Fitting a nanobody to a hydrophobic patch on an ester cyclase

How does a binder cover an oily surface that has charged groups set into it? Burying hydrocarbon is generally favorable, but a charge that loses its water needs a polar partner in return. This site on the ester cyclase of Labilithrix luteola poses both problems. All effects on binding described here, like the structures behind them, come from a structure prediction model and not from experiment.

Target sequence: MNHSPSTPNPPAGPKGLVPIVRAMREGIPDLRYRIDDLIVTDDAAAVRLWVTGTHEGSLFGLAPTHRRFEVAQMNFERFREGRIVAHHRLTDELGMMRQLGIVG

Starting nanobody: QVQLQESGGGLVMTGGSLRLSCAVSGRTSSVGSVAWFRQAPGKEREFVSGMMLLLGSTYSADSVKDRFTISRDKTKNTVYLQMNSLKPEDTAVYYCAAASSYFAPFDEDEGSYAYWGQGTQVTVSS

Here is the predicted structure of the unmutated complex.
Amino acid sequence: MNHSPSTPNPPAGPKGLVPIVRAMREGIPDLRYRIDDLIVTDDAAAVRLWVTGTHEGSLFGLAPTHRRFEVAQMNFERFREGRIVAHHRLTDELGMMRQLGIVG
Amino acid sequence: QVQLQESGGGLVMTGGSLRLSCAVSGRTSSVGSVAWFRQAPGKEREFVSGMMLLLGSTYSADSVKDRFTISRDKTKNTVYLQMNSLKPEDTAVYYCAAASSYFAPFDEDEGSYAYWGQGTQVTVSS
Repeated sequence: MNHSPSTPNPPAGPKGLVPIVRAMREGIPDLRYRIDDLIVTDDAAAVRLWVTGTHEGSLFGLAPTHRRFEVAQMNFERFREGRIVAHHRLTDELGMMRQLGIVG
Repeated sequence: QVQLQESGGGLVMTGGSLRLSCAVSGRTSSVGSVAWFRQAPGKEREFVSGMMLLLGSTYSADSVKDRFTISRDKTKNTVYLQMNSLKPEDTAVYYCAAASSYFAPFDEDEGSYAYWGQGTQVTVSS
């Protein structure tokens, strides 16, 4: 699977990267997204995907654990006149922290 | 339920300092992160600074990152915003918000926060 064709968040200015994407890429150089389901309507898109990678860099101040993870993520986008006007993301964040060995 | 109560707002001179407090109560075990937002008259509410409670990691908007510091007292379930070198453009109602997500502070999106305080006024005079 190629890299996700888009980040889970909308671009937030000239380079389009929001802080969470920068933080993830710093800590997880091999970060990968795999879309499992996509539902698109006239004014919304819902995406169910998997986020994978290896914790090889600093992530939220945490030193590398060198462990792999794979967790689910869901995104919902609302559009109006061709522009994203709302974005909601839900990630299995606790599952990620457990797989990295940060939490039991 | 999660309840948030801000305090510490008031009038302060340019260049001064102020510390806001956000007391978090109720089902606090479900709170993954806390953030401060602010809304100046006639403007949209904007992200100021936030903290992921699990690791204590923080993130602040560029406009305030050198002047404002978010912190917490684990024993009191209280999050603080230390505001230094205040400017008239910092005048706003400041809101404390909480999310179940640990990563929410790094999204800056107010839609990630399910619980909000009533706000506290900060006025910075020339």

Numbering runs sequentially along each chain, with no antibody scheme. The target's helices supply P19, I20, A23, E93, L94, M96 and M97, its loops supply F60, L62, I102 and V103, and a strand carries R89. The binder meets them with its CDR2 and CDR3 loops. Every edit is to the binder, and each trial is built on and compared with the best design so far.

Trial 1, F106->V + D107->Y in CDR3, ranks far worse. Binder F106 lies against target I20 and F60 and shares a backbone hydrogen bond with I20, while binder D107 forms a salt bridge with target R89. The variant has no reliable pose. It gives up both a ring and a charge, and either loss could be responsible.

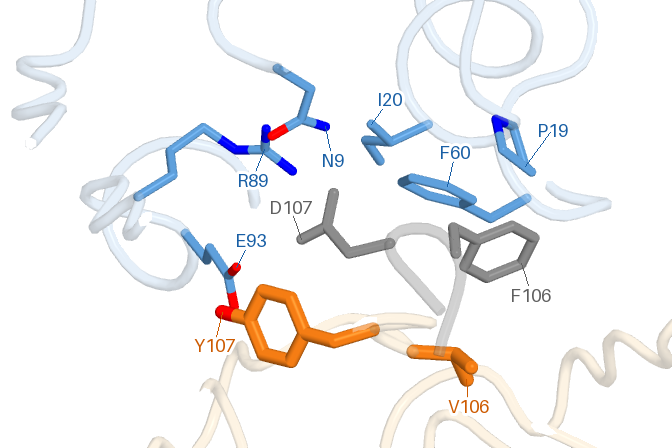
F106->V + D107->Y is overlaid on the earlier pose near target I20, F60 and R89, with old side chains gray, new ones orange and target residues blue. Only one of the repeated predictions is pictured each time, with dashes for its possible hydrogen bonds; the description keeps to bonds found in a majority of the models.

Trial 2, F106->L alone, is far less likely to bind, by the model, which cannot place it with confidence. Leucine is still oily, so hydrophobicity alone seems insufficient beside target I20 and F60. The ring's size or flat shape probably matters.

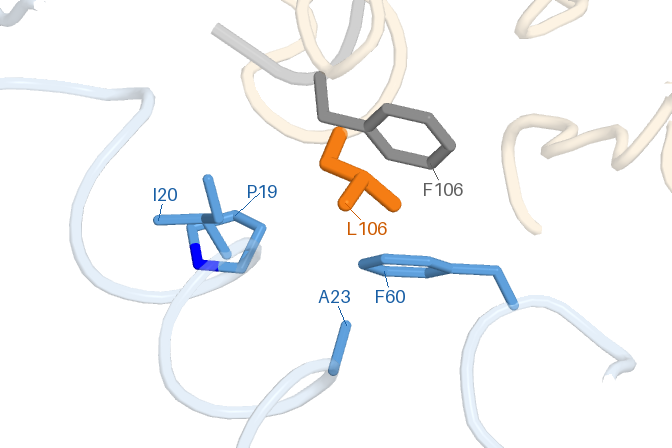
F106->L is shown with target P19, I20, A23 and F60.

Trial 3, L54->Y + Y59->L in CDR2, is computed to be unfavorable. The new tyrosine keeps leucine's contact with target V103 and hydrogen bonds to the backbone of target I102, but loses target M97. Binder position 59 no longer rests on target P19. The added bond apparently fails to repay the combined costs.

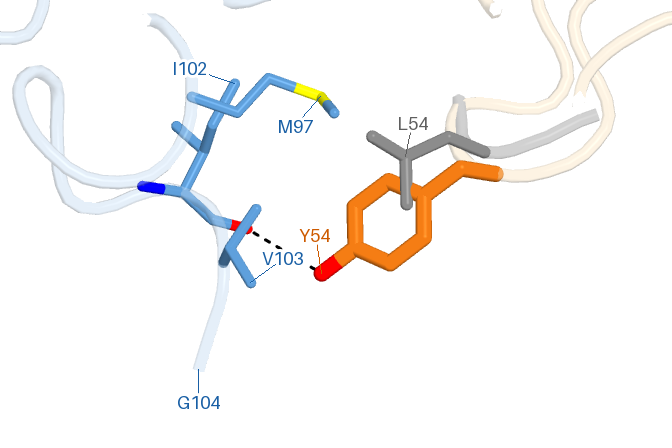
L54->Y is shown beside target M97, I102 and V103.

Trial 4, S101->N + F103->D in CDR3, is predicted to be strongly deleterious. Binder S101 and the backbone of binder F103 both hydrogen bond to target E93, and the ring nestles among target I20, F60, E93, M96 and M97. No dependable complex emerges for the variant. A carboxylate in an oily hollow beside a glutamate is plausibly costly, though the asparagine may contribute.

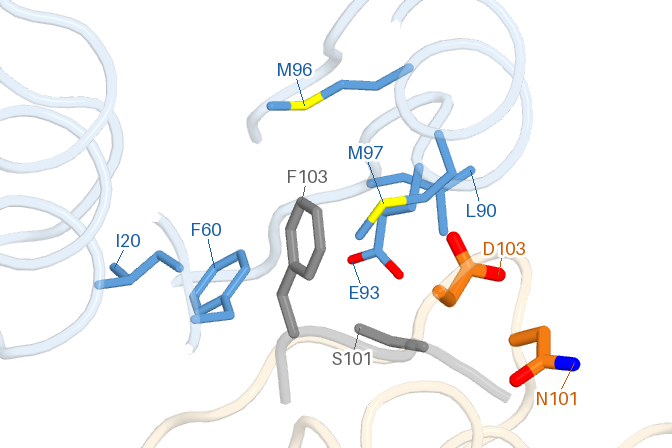
S101->N + F103->D is overlaid on the earlier pose among target I20, F60, E93, M96 and M97.

Trial 5, Y59->H + E108->M, ranks better, and both edits are carried forward. The original residues, in CDR2 and CDR3 respectively, both lean on target P19. Methionine keeps that contact, while histidine only grazes it. An uncharged chain may suit the proline ring better than glutamate does, but neither edit is tested alone.

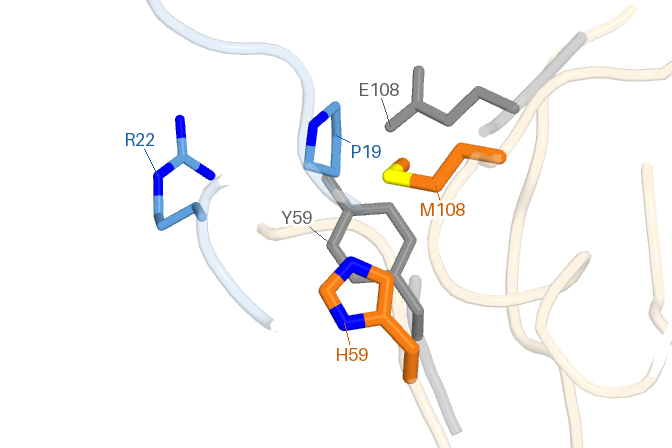
Y59->H + E108->M is shown with target P19 and R22.

Trial 6, S101->N + F103->L, is far inferior by the score. The hydrogen bonds to target E93 and the packing around binder F103 give way to an uncertain pose. No charge is introduced this time, so the cause could be the missing ring, the longer side chain at binder position 101, or both.

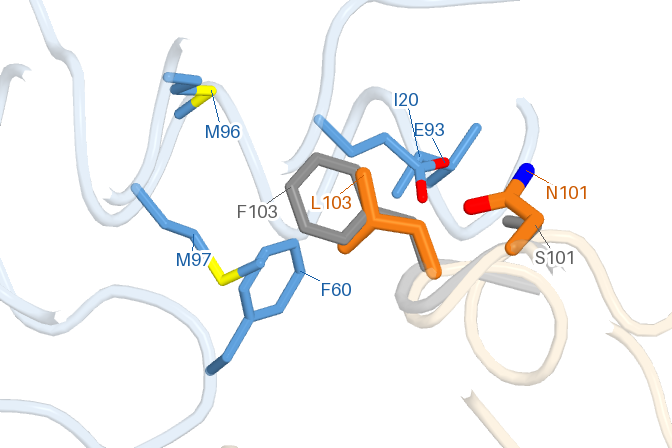
S101->N + F103->L is overlaid on the earlier pose near target F60, E93, M96 and M97.

Trial 7, F106->W, is predicted to be beneficial and joins the best design so far. Tryptophan retains the backbone hydrogen bond with target I20 and the contact with target F60, while its other packing contact shifts from I20 to target A23. The larger ring system probably spans the gap between helix and loop more fully.

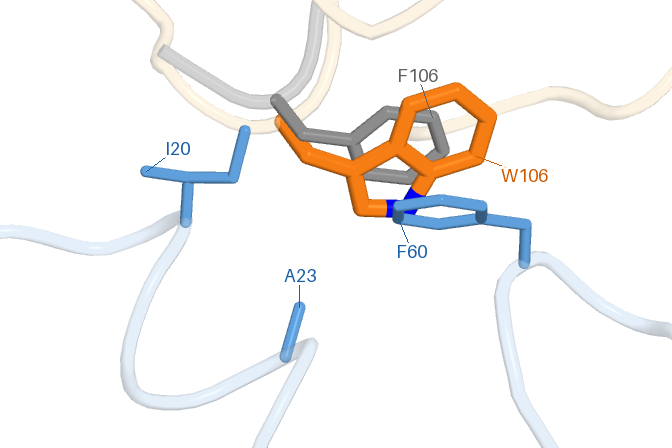
F106->W is shown with target I20, A23 and F60.

Trial 8, S101->H + W106->M, ranks worse. Histidine touches target L90 instead of hydrogen bonding to target E93. Methionine meets target I20 and F60 but loses A23 and the backbone bond to I20. Binder L55 gains a contact with target M97, which seems too little to offset the losses in CDR3.

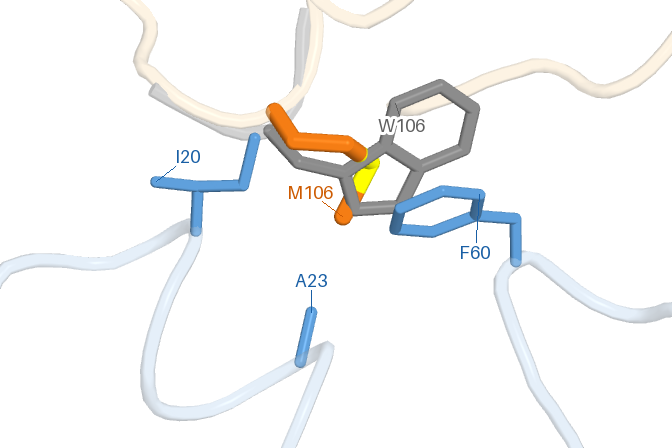
W106->M is shown beside target I20, A23 and F60.

Trial 9, L54->N + S57->I in CDR2, is computed to be favorable, and both edits stay. Binder position 57 trades a hydrogen bond to the backbone of target F60 for packing against target F60 and L62. Binder N54 only brushes target M97 and V103, where leucine made firm contact, and binder Y102 stops packing against target E93. The isoleucine's nonpolar contact is a plausible source of the gain, but the two edits cannot be separated.

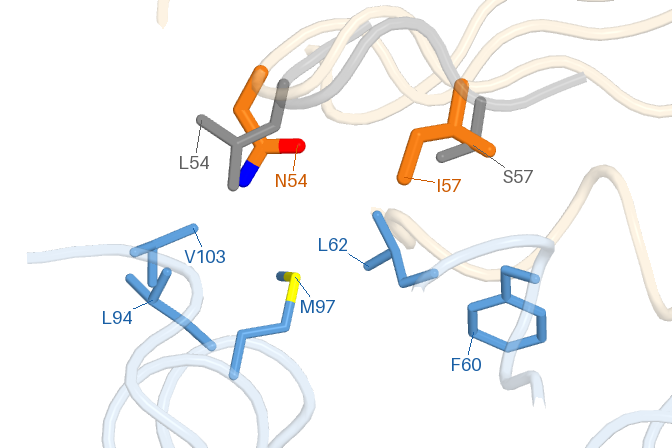
L54->N + S57->I is shown with target F60, L62, M97 and V103.

Trial 10, L55->M + W106->Y, is less likely to bind, by the model. In CDR2, methionine keeps leucine's contacts with target I102 and V103 and adds target L62. Tyrosine preserves tryptophan's backbone bond and its contacts with target A23 and F60, and also lies against target I20. These contacts do not explain the decline.

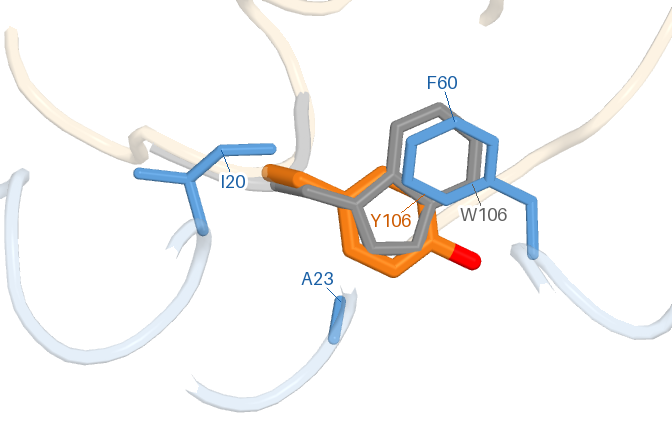
W106->Y is shown with target I20, A23 and F60.

Trial 11, S101->K, ranks far worse. Serine hydrogen bonds to target E93, and lysine might seem a natural partner for that acid, yet the model finds no convincing arrangement. Together with the asparagine and histidine variants, this suggests that the position needs a short hydrogen bond donor.

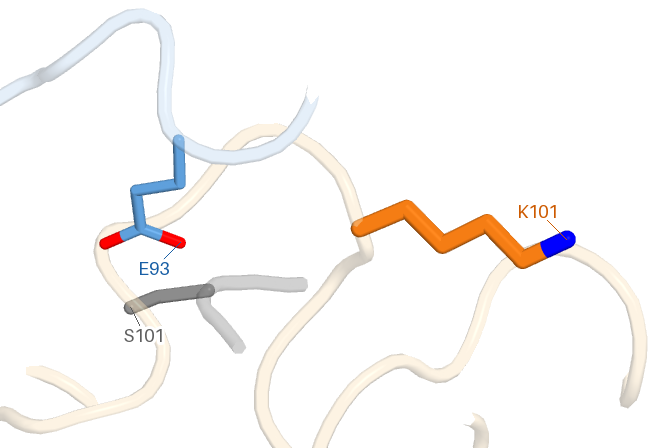
S101->K is overlaid on the earlier pose beside target E93.

Trial 12, W106->I, is computed to be highly unfavorable. Tryptophan bridges target A23 and F60, and with isoleucine the binder has no trustworthy placement. As with leucine and valine, a branched aliphatic group appears to be a poor substitute for a broad ring.

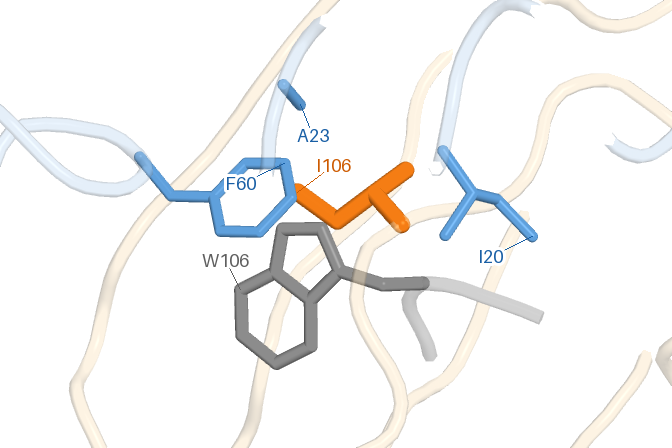
W106->I is shown near target I20, A23 and F60.

Trial 13, I57->A + F103->L, is much less likely to bind, by the model. Alanine keeps target F60 but loses L62. Leucine holds the backbone bond to target E93 and touches target I20, F60 and E93, but no longer reaches M96 or M97. Elsewhere, binder W106 gains packing with target P19 and I20 but loses its backbone bond, binder D107 leaves target I20, and binder L55 leaves target V103. Shrinking these two side chains seems to unsettle the wider interface.

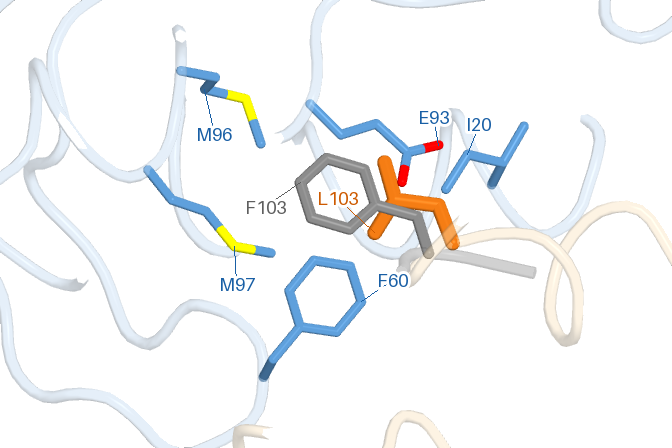
F103->L is shown among target I20, F60, E93, M96 and M97.

Trial 14, M52->N + Y102->F, is predicted to be strongly deleterious. Binder M52, in CDR2, rests on target F60, whereas asparagine only skims target M97. Binder F102 keeps tyrosine's backbone bond to target E93 and its contact with target M97, but binder W106 loses target A23. Uncovering part of target F60 is a reasonable explanation, although a role for the lost hydroxyl cannot be excluded.

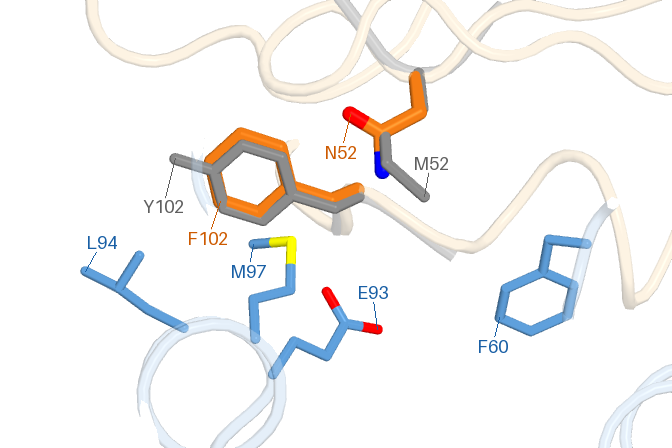
M52->N + Y102->F is shown with target F60, E93, L94 and M97.

Trial 15, N54->L + W106->R, is far inferior by the score. The variant cannot be positioned reliably, so its contacts are unknown. Leucine at binder position 54 is compatible with the earlier designs, which casts suspicion on the arginine, a flexible, charged group replacing the ring between nonpolar target A23 and F60.

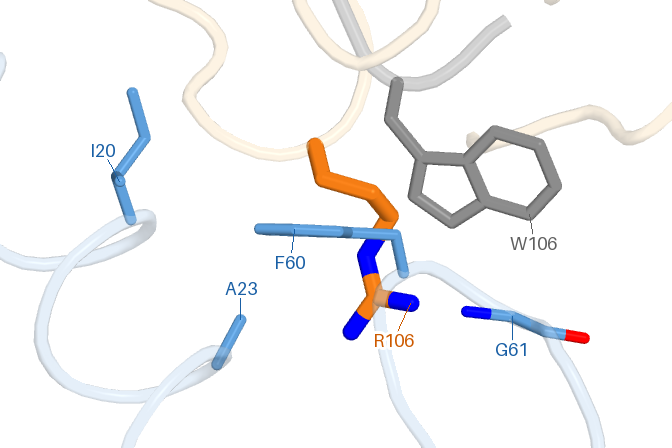
W106->R is shown near target I20, A23, F60 and G61.

Trial 16, L55->I, is predicted to be about neutral, and leucine stays. Leucine sits against target I102 and V103, while isoleucine makes only glancing contact with those residues and target L62. This position appears to tolerate a change in hydrophobic shape.

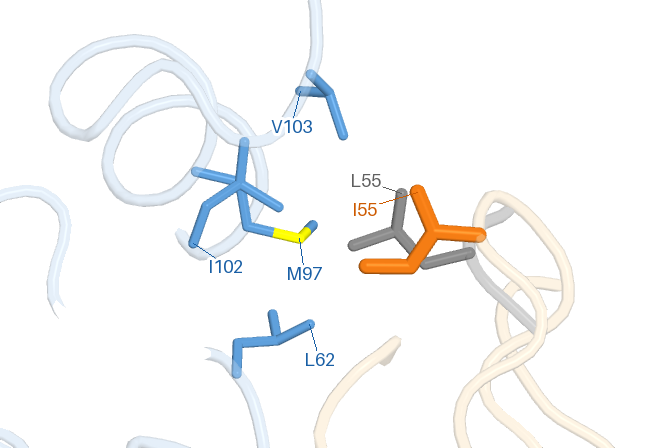
L55->I is shown with target L62, M97, I102 and V103.

The best design overall is the one from trial 9, carrying L54->N + S57->I + Y59->H + F106->W + E108->M. It ranks far better than the start, and its interface is predicted with confidence.

Final sequence: QVQLQESGGGLVMTGGSLRLSCAVSGRTSSVGSVAWFRQAPGKEREFVSGMMLNLGITHSADSVKDRFTISRDKTKNTVYLQMNSLKPEDTAVYYCAAASSYFAPWDMDEGSYAYWGQGTQVTVSS

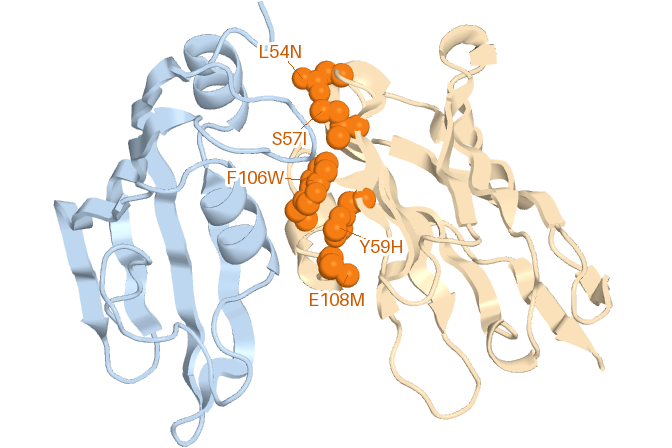
The whole final complex is shown with the target pale blue, the binder pale orange and the side chains that differ from the start as orange spheres.

The predictions favor a binder that surrounds target F60 with nonpolar side chains. From CDR3, binder F103 also reaches target M96 and M97, and binder W106 reaches target A23 while its backbone bonds to target I20. Both positions appear to need aromatic rings, with the firmer evidence at 106, where single edits isolate the effect. From CDR2, binder M52 and I57 add cover over target F60, and leucine or isoleucine at binder position 55 suits the neighboring target I102 and V103.

The favored design also gives the target's charges partners. Target E93 bonds to the small binder S101 and to the backbone of binder Y102 and F103, and target R89 pairs with binder D107, though that salt bridge is never tested alone. On the binder, the predictions argue against larger side chains at 101, aliphatic or charged replacements at 103 and 106, and edit pairs that shorten 52 or 57. They favor a close fit around target F60 that leaves the hydrogen bonds to target E93 and I20 intact.